# Reshaping a minibinder against a Bacillaceae enzyme

The target is a putative 2-succinyl-6-hydroxy-2,4-cyclohexadiene-1-carboxylate synthase from Bacillaceae: MNIVSKDVTYAVEITGNGEPFVLLHGFTGNRDTWNFLIPLLRDRYTMIMVDIIGHGMSVSPADHRRYGMERVSEDIKYILDELHFPKAHILGYSMGGRLGLGFACLYPEYVDTLILESASPGLLTEEERETRRQNDRKLAERILEKGMEAFVDQWENIPLFESQKRLSAKTRSAIREQRMANVPAGLYNSLLGMGTGSQASYWEDLKNLDFPVLLVTGELDPKFCEIADSMKKKLKQAEWKIINDAGHAIHVEDGEKFGKIISEFLKRNRRRN

The starting binder has 72 residues: MRRRERLMRDAARLLELLRRFRSGEGNPSDSVEFQRLAARMSNSSRARRALRRFAEDMDGDDLFFFLLFFMD

The two are predicted to dock like this:
């Protein structure tokens, strides 16, 4: 279905019945990332799978400032309000994890639990953020210059995704097709407006989160394992699971174990109402 | 060993790992090594300058992915 937040139309899939559960994909993804979880979760959760601004079938406004983390967090709040859900569980992968965490910091009263797959709170210093913004601009300009096919050829082969080369040709093709289904202008503005250097750091906010948090990282992703270790030390109610022999995108590399871990965490933290 | 010599060795190793990824010779252990080296070097402007010196012979695509990964 479509949900209009101010000037942005979000493509949202809502399925299942039970406690609300928002699922947020990564950069170059879309809401179909989470389809494999539907059979596991639909009997106990109302799954709200969102095409994030600039991705999938959601609108890609021309002004990158509309993609700012605070603005998109407000859109997530609006989506929950329109659906009459005062609280939800939140899952975010990578970029979607940064959004989920940002949302949880700005609107903690909307959060039952937070699940972060291979995600960070952002960059601590302004120097780090400025440098990242410069590099994100170069990446964004290259997307427009080279087009989607050339960009995806390069993107799928960065070291972060090296462990995905072991996946079946069918699985790798499905991942590629999902990336190719995006519009260059949307990915461009996503990098400029909500890239890691274009958001505030949420490192100092972690100590204030009063709900359960699950951190999930892959053994073959040491950067994000280090980030998760540091986050766990600051969070009040954190669990951290490291998935053996998985890289950055755990949900594609070991979807069965990922789904089991998510389901068990949600079950332990169900509302008693 | 001196900090400068280690930085130059690490930069050379990172570039070799990138070559392995591009040629399809990479493996998950290579990716873990790359990420650890990159994290160590990304915390130093000296390391970043050393990488640019090595990268002068790289094509723009390799340098681009290298910089993207570092600046996290």
């Amino acid at each position: 279905m479509n949900i209009v937040s101010k000037d942005v139309t979000y493509a949202v899939e809502i399925t299942g019945n039970g406690e609300p559960f928002v699922l947020l994909h990564g950069f170059t993804g879309n809401r179909d990332t989470w389809n494999f979880l539907i059979p596991l979760l639909r009997d106990r959760y109302t799954m709200i799978m969102v095409d994030i601004i600039g991705h999938g079938m959601s609108v890609s406004p021309a002004d990158h400032r509309r993609y700012g983390m605070e603005r998109v967090s407000e859109d997530i709040k609006y989506i929950l309000d329109e659906l009459h859900f005062p609280k939800a569980h939140i899952l975010g992968y990578s970029m979607g994890g940064r959004l989920g965490l940002g949302f949880a910091c700005l609107y903690p009263e909307y959060v039952d639990t937070l699940i972060l797959e291979s995600a960070s709170p952002g960059l601590l210093t302004e120097e780090e953020r400025e440098t990242r913004r410069q590099n994100d601009r170069k990446l964004a300009e290259r997307i427009l210059e080279k087009g989607m096919e050339a960009f995806v050829d390069q993107w799928e082969n960065i070291p972060l995704f090296e462990s995905q080369k072991r996946l079946s040709a069918k699985t790798r093709s499905a991942i590629r097709e999902q990336r190719m289904a995006n519009v260059p202008a949307g990915l461009y503005n996503s990098l400029l407006g909500m890239g890691t250097g274009s958001q505030a750091s949420y490192w100092e906010d972690l100590k204030n989160l009063d709900f359960p948090v699950l951190l999930v990282t892959g053994e073959l992703d040491p950067k994000f394992c280090e980030i998760a270790d540091s986050m766990k030390k600051k969070l009040k109610q954190a669990e951290w699971k490291i998935i053996n022999d998985a890289g950055h995108a755990i949900h594609v590399e070991d979807g069965e174990k990922f789904g089991k871990i998510i389901s068990e965490f949600l079950k332990r933290n169900r509302r008693r109402n | 060993m001196r900090r400068r010599e280690r930085l130059m060795r690490d930069a050379a190793r990172l570039l070799e790992l990138l070559r392995r990824f591009r040629s399809g010779e990479g493996n998950p252990s290579d990716s873990v090594e790359f990420q650890r080296l990159a994290a160590r070097m990304s915390n130093s402007s000296r390391a970043r300058r050393a990488l640019r010196r090595f990268a002068e012979d790289m094509d723009g695509d390799d340098l681009f992915f290298f910089l993207l990964f570092f600046m996290d």

Binder helix 2 lies against the target's Pro159, Glu162, Leu220 and Pro222. Helix 4 meets a partly hydrophobic patch around Leu139, Trp155 and Ile158, bordered by Arg142 and Gln154. Below, residues numbered up to 72 are the binder's, and all higher numbers are the target's.

Every structure and every shift in binding described here is computed, with no experimental confirmation. Each trial alters the working design, the best so far.

## Trial 1

Leu18 and Phe69 have little or no target contact, while Val32 rests on Leu220 and Pro222. What follows from changing Leu18 to Asn, Val32 to Ala and Phe69 to Met?

Predicted affinity is lower, and the starting design stays. The variant cannot be placed reliably, so its contacts are unknown. Ala32 may leave a gap, or polar Asn18 may unsettle the binder's fold.

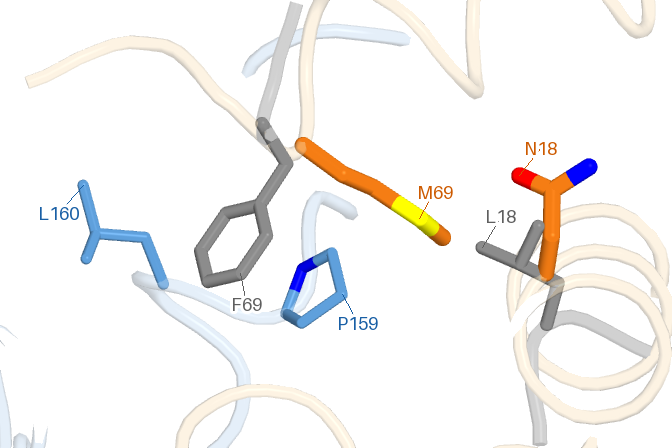
Phe69 to Met and Leu18 to Asn, with old side chains gray, new ones orange, and target Pro159 and Leu160 blue. Throughout, dashed lines are the polar contacts of just the one model drawn; only those that persist from model to model count as bonds in the text.

## Trial 2

Phe70 has no lasting contact, and Asp72 forms salt bridges with Arg132 and Lys223. How does the design fare with Phe70 to Leu and Asp72 to Asn?

The pair is predicted to be tolerated, without gain, and is not kept. Leu70 reaches Asn135, while Asn72 trades the salt bridges for a backbone hydrogen bond with Lys223. The terminal side chain's charge appears dispensable.

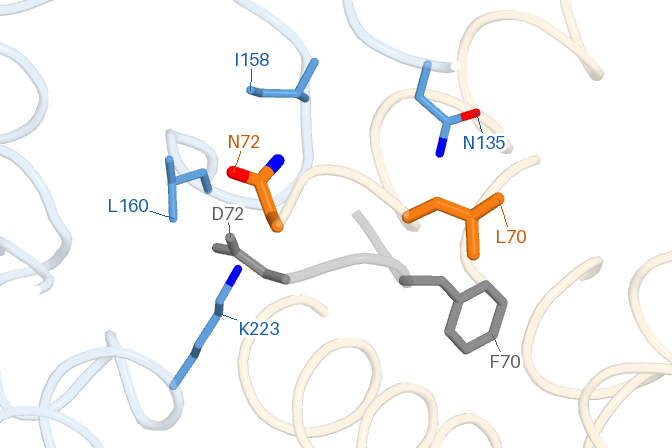
Asp72 to Asn and Phe70 to Leu near target Asn135 and Lys223, with the old binder superimposed on the new pose.

## Trial 3

Pro28 sits against Ser163, Arg166 and Leu220, Leu68 against Leu139 and Trp155, and Met71 against Arg132 and Asn135. What do Pro28 to Ile, Leu68 to Met and Met71 to Ala bring?

Predicted affinity is higher, and this becomes the working design. Ile28 adds Glu162 to its contacts, Met68 adds Ile158, and Ala71 makes a backbone hydrogen bond with Lys223. Broader packing is a plausible cause, though no change is isolated.

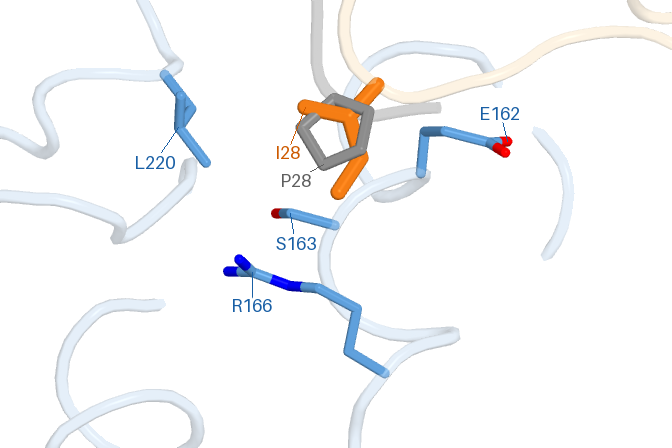
Pro28 to Ile among target Glu162, Ser163, Arg166 and Leu220.

## Trial 4

Leu67 touches Asn135. Asp72 now pairs with Arg98 and Arg132 and hydrogen-bonds to Thr196. What happens with Leu67 to Ile and Asp72 to Glu?

Predicted affinity holds level, so the working design stands. Ile67 also reaches Lys138, but Glu72 only grazes the target. A gain and a loss may cancel, or both may matter little.

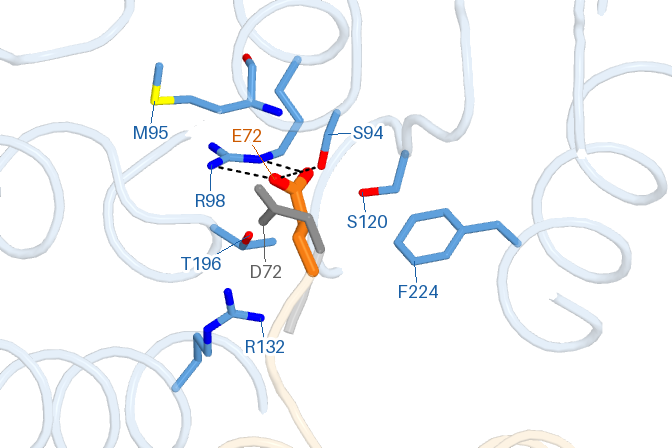
Asp72 to Glu near target Arg98, Arg132, Thr196 and Phe224.

## Trial 5

Gln35 hydrogen-bonds to the Leu220 backbone, Ala39 touches Lys223, and Phe65 leans on Ile158. What is the effect of Gln35 to Tyr, Ala39 to Asn and Phe65 to Trp?

These changes are predicted to be tolerated, no more, and are dropped. Tyr35 hydrogen-bonds to the Leu160 backbone, Asn39 to Glu226, and Trp65 spreads across Asn157 to Pro159. The added contacts do not explain the flat result.

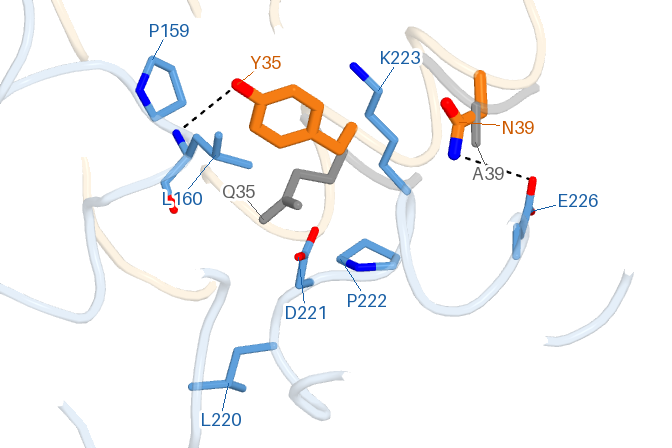
Gln35 to Tyr and Ala39 to Asn beside target Leu160, Pro222, Lys223 and Glu226.

## Trial 6

Phe34 meets Pro159, Gln35 lies along Leu220 to Pro222, and Phe64 covers Leu139, Arg142, Phe151 and Gln154. How do Phe34 to Val, Gln35 to Glu and Phe64 to Met perform?

Together they are predicted to be advantageous and are carried forward. Val34 retains Pro159, and Glu35 hydrogen-bonds to the Lys223 backbone despite nearing the like charge of Asp221. Met64 covers less, but Met68 gains Phe151 and Gln154, and Ala71 gains Trp155. Removing aromatic bulk may let helix 4 settle closer.

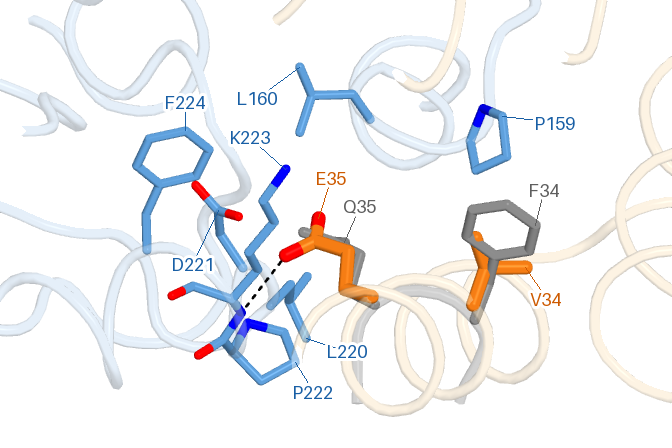
Gln35 to Glu and Phe34 to Val near target Pro159, Asp221, Pro222 and Lys223.

## Trial 7

Gly26 brushes Glu162, Ile28 nestles among Glu162, Ser163, Arg166 and Leu220, and Phe65 spans Asn157 to Pro159. What comes of Gly26 to Met, Ile28 to Ser and Phe65 to Ile?

The set is predicted to be severely damaging and is discarded. No trustworthy pose emerges, so any explanation is tentative. Serine offers little of Ile28's hydrophobic surface, and the loop may need glycine's flexibility.

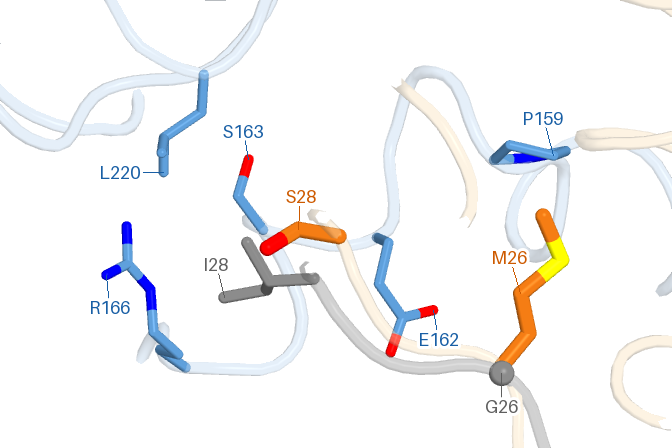
Ile28 to Ser and Gly26 to Met, overlaid on the earlier pose near target Glu162, Ser163, Arg166 and Leu220.

## Trial 8

Glu35 lies by Asp221 and bonds to the Lys223 backbone, Ala39 touches Lys223, and Asp61 hardly reaches Arg142 and Gln154. Where do Glu35 to Gly, Ala39 to Val and Asp61 to Glu lead?

They give higher predicted affinity and join the working design. Gly35 makes little contact, Val39 meets Glu226, and the longer Glu61 forms a salt bridge with Arg142 and a hydrogen bond with Gln154. Ser31 also recovers an earlier hydrogen bond to the Pro159 backbone. These bonds and relief of the repulsion at Asp221 could all contribute.

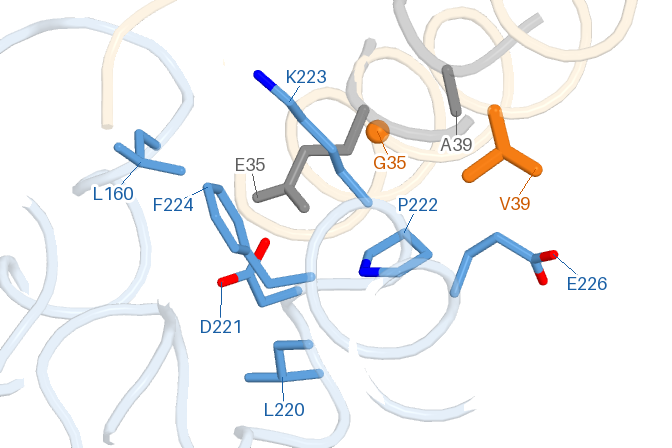
Glu35 to Gly and Ala39 to Val beside target Asp221, Pro222, Lys223 and Glu226.

## Trial 9

Phe21 rests on Pro159 and Glu162, Arg52 skims Thr131, and Phe65 contacts Ile158. How does the binder respond to Phe21 to Ala, Arg52 to Phe and Phe65 to Val?

The combination is predicted to be damaging and is set aside. Phe52 settles on Thr131, but Ala21 loses Glu162 and Val65 has no persistent contact. Thinner cover around Ile158 and Pro159, with no replacement nearby, may be responsible.

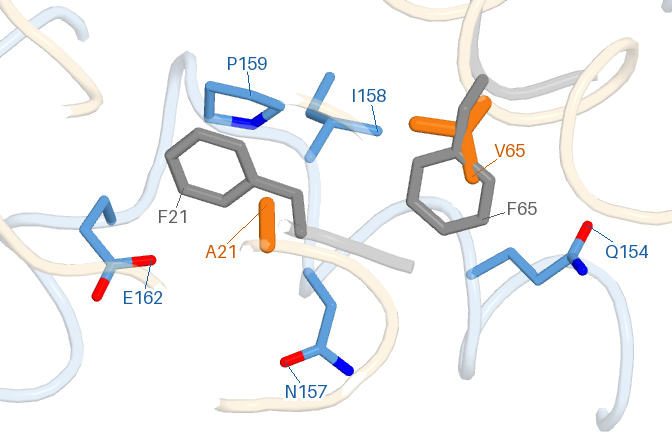
Phe21 to Ala and Phe65 to Val around target Ile158, Pro159 and Glu162.

## Trial 10

Ala55 stays clear of the target, and Leu67 now touches Asn135 and Lys138. What results from Ala55 to Met and Leu67 to Ile?

Predicted affinity is higher, and both are adopted. Ile67 keeps the same partners, Met55 just reaches Asn135, and Phe69 regains contact with Pro159. These modest differences leave the gain largely unexplained, and Ile67 brought no net benefit alongside Glu72 in trial 4.

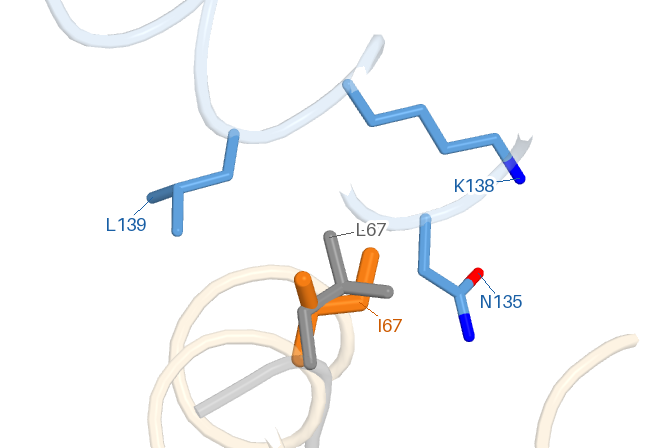
Leu67 to Ile next to target Asn135, Lys138 and Leu139.

## Trial 11

Ser31 hydrogen-bonds to the Pro159 backbone and touches Glu162, while Ile67 lies on Asn135 and Lys138. What about Ser31 to Asn and Ile67 to Gln?

Predicted affinity is much lower, and neither is retained. Asn31 bonds to the Leu220 backbone instead, and Gln67 loses Asn135. Elsewhere, Ile28 leaves Glu162, and Asp72 loses its bonds to Arg132 and Thr196. The larger side chain at 31 may displace the binder, and glutamine may pack less well than isoleucine.

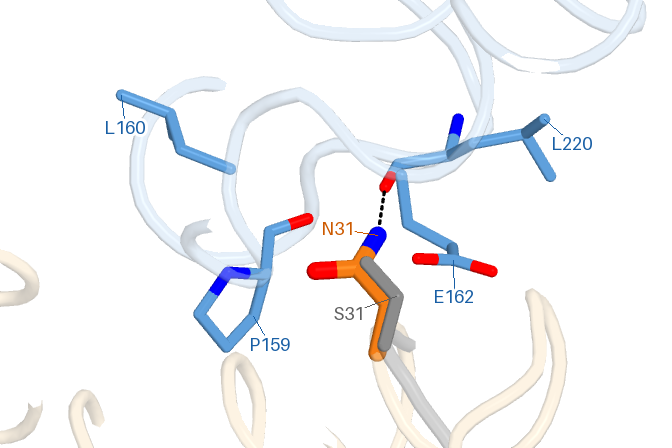
Ser31 to Asn near target Pro159, Glu162 and Leu220.

## Trial 12

Val34 contacts Pro159, Val39 contacts Lys223 and Glu226, and Met64 lies across Lys138, Leu139 and Arg142. How do Val34 to Leu, Val39 to Glu and Met64 to Asn turn out?

They are predicted to be strongly damaging, leaving the working design unchanged. Leu34 and Glu39 keep their partners, but Asn64 holds only Arg142, and Glu61 loses its bond to Gln154. Short, polar asparagine probably suits Leu139 poorly, and Glu39 may be repelled by Glu226.

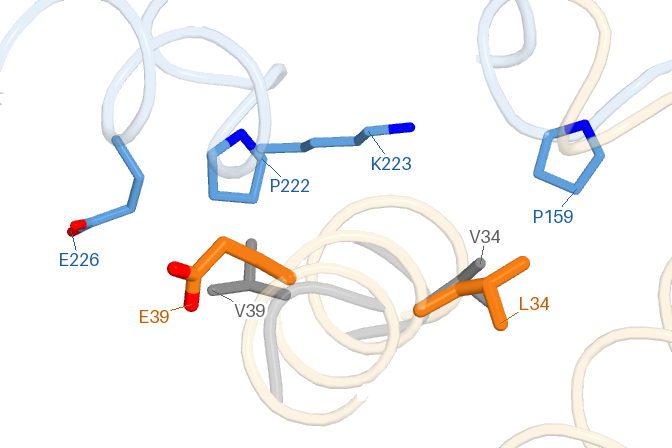
Val39 to Glu and Val34 to Leu with target Pro159, Lys223 and Glu226.

## Trial 13

Met68 contacts Leu139, Phe151, Gln154, Trp155 and Ile158. Phe69 rests on Pro159, and Asp72 pairs with Arg98 and Arg132. What do Met68 to Leu, Phe69 to Leu and Asp72 to Gln do?

Predicted affinity is essentially unchanged, and the variant is passed over. Leu68 loses only Phe151, and Leu69 leaves the target. Gln72 lies against Leu160 and Phe224 and makes a backbone hydrogen bond with Arg132, perhaps compensating.

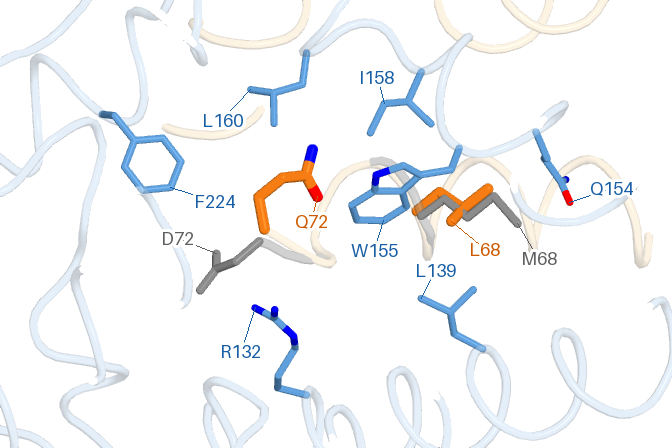
Asp72 to Gln and Met68 to Leu among target Arg132, Leu139, Trp155, Leu160 and Phe224.

## Trial 14

Arg48 forms a salt bridge with Glu127, Glu61 bonds to Arg142 and Gln154, and Met68 occupies the patch by Trp155. What follows from Arg48 to Val, Glu61 to Pro and Met68 to Leu?

With lower predicted affinity, this variant is left behind. Both salt bridges disappear, and Leu68 again misses Phe151. Since Leu68 was tolerated in trial 13, the lost charge pairs, or proline's effect on helix 4, are likelier causes.

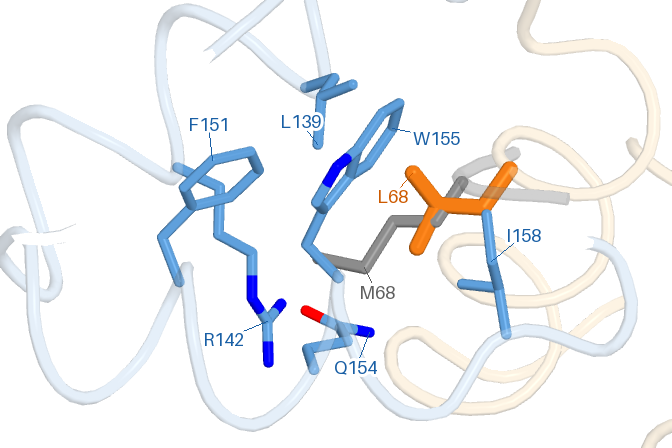
Met68 to Leu surrounded by target Leu139, Phe151, Gln154, Trp155 and Ile158.

## Trial 15

Phe65 lies on Ile158 and Phe69 on Pro159. What is the effect of Phe65 to Ile and Phe69 to Trp?

The pair is predicted to be advantageous and is kept. Ile65 only brushes Gln154, while Trp69 covers both Ile158 and Pro159. The larger ring seems to take over Phe65's role, help that was absent when position 65 shrank in trials 7 and 9.

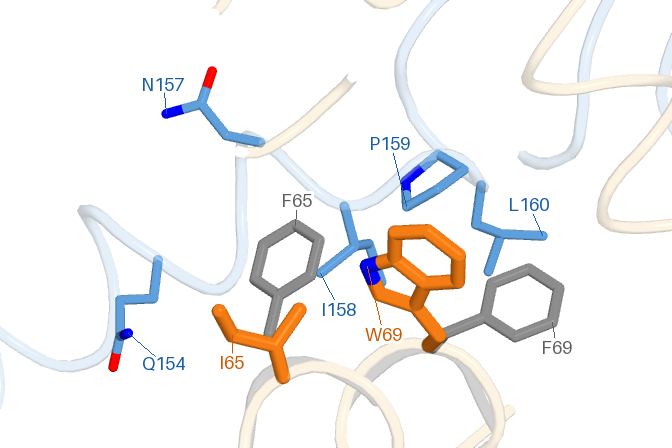
Phe69 to Trp and Phe65 to Ile beside target Gln154, Ile158 and Pro159.

## What the predictions favor

The design from trial 15 is the best overall, with much higher predicted affinity than the start and a confidently modelled interface: MRRRERLMRDAARLLELLRRFRSGEGNISDSVEVGRLAVRMSNSSRARRALRRFMEDMDGEDLMIFIMWFAD

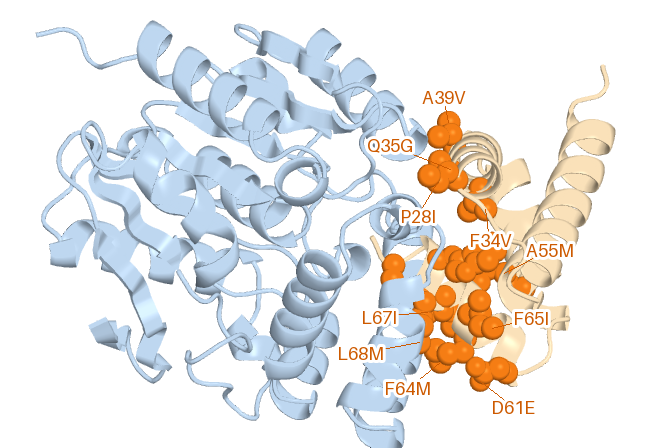
The final complex, with the target pale blue, the binder pale orange, and side chains that differ from the start as orange spheres.

Because changes came in groups, individual preferences remain inferences. The predictions favor hydrophobic cover across the site: Phe21 and Val34 on Pro159, Trp69 on Ile158 and Pro159, and Ile28 and Val32 on Leu220. Around Leu139 and Trp155, they favor flexible methionines at 64 and 68, with leucine tolerated at 68 and an aliphatic residue alongside at 67.

Polar contacts appear to need the right reach and charge: small Ser31 for the Pro159 backbone, Glu61 for Arg142 and Gln154, and Arg48 and Arg52 for Glu127. Positions 35 and 72 accept varied side chains.

The predictions argue against shrinking 21, 28 or 32, enlarging 31, putting polar residues at 64 or 67, placing an acid at 39 beside Glu226, and stripping the charges from 48 and 61.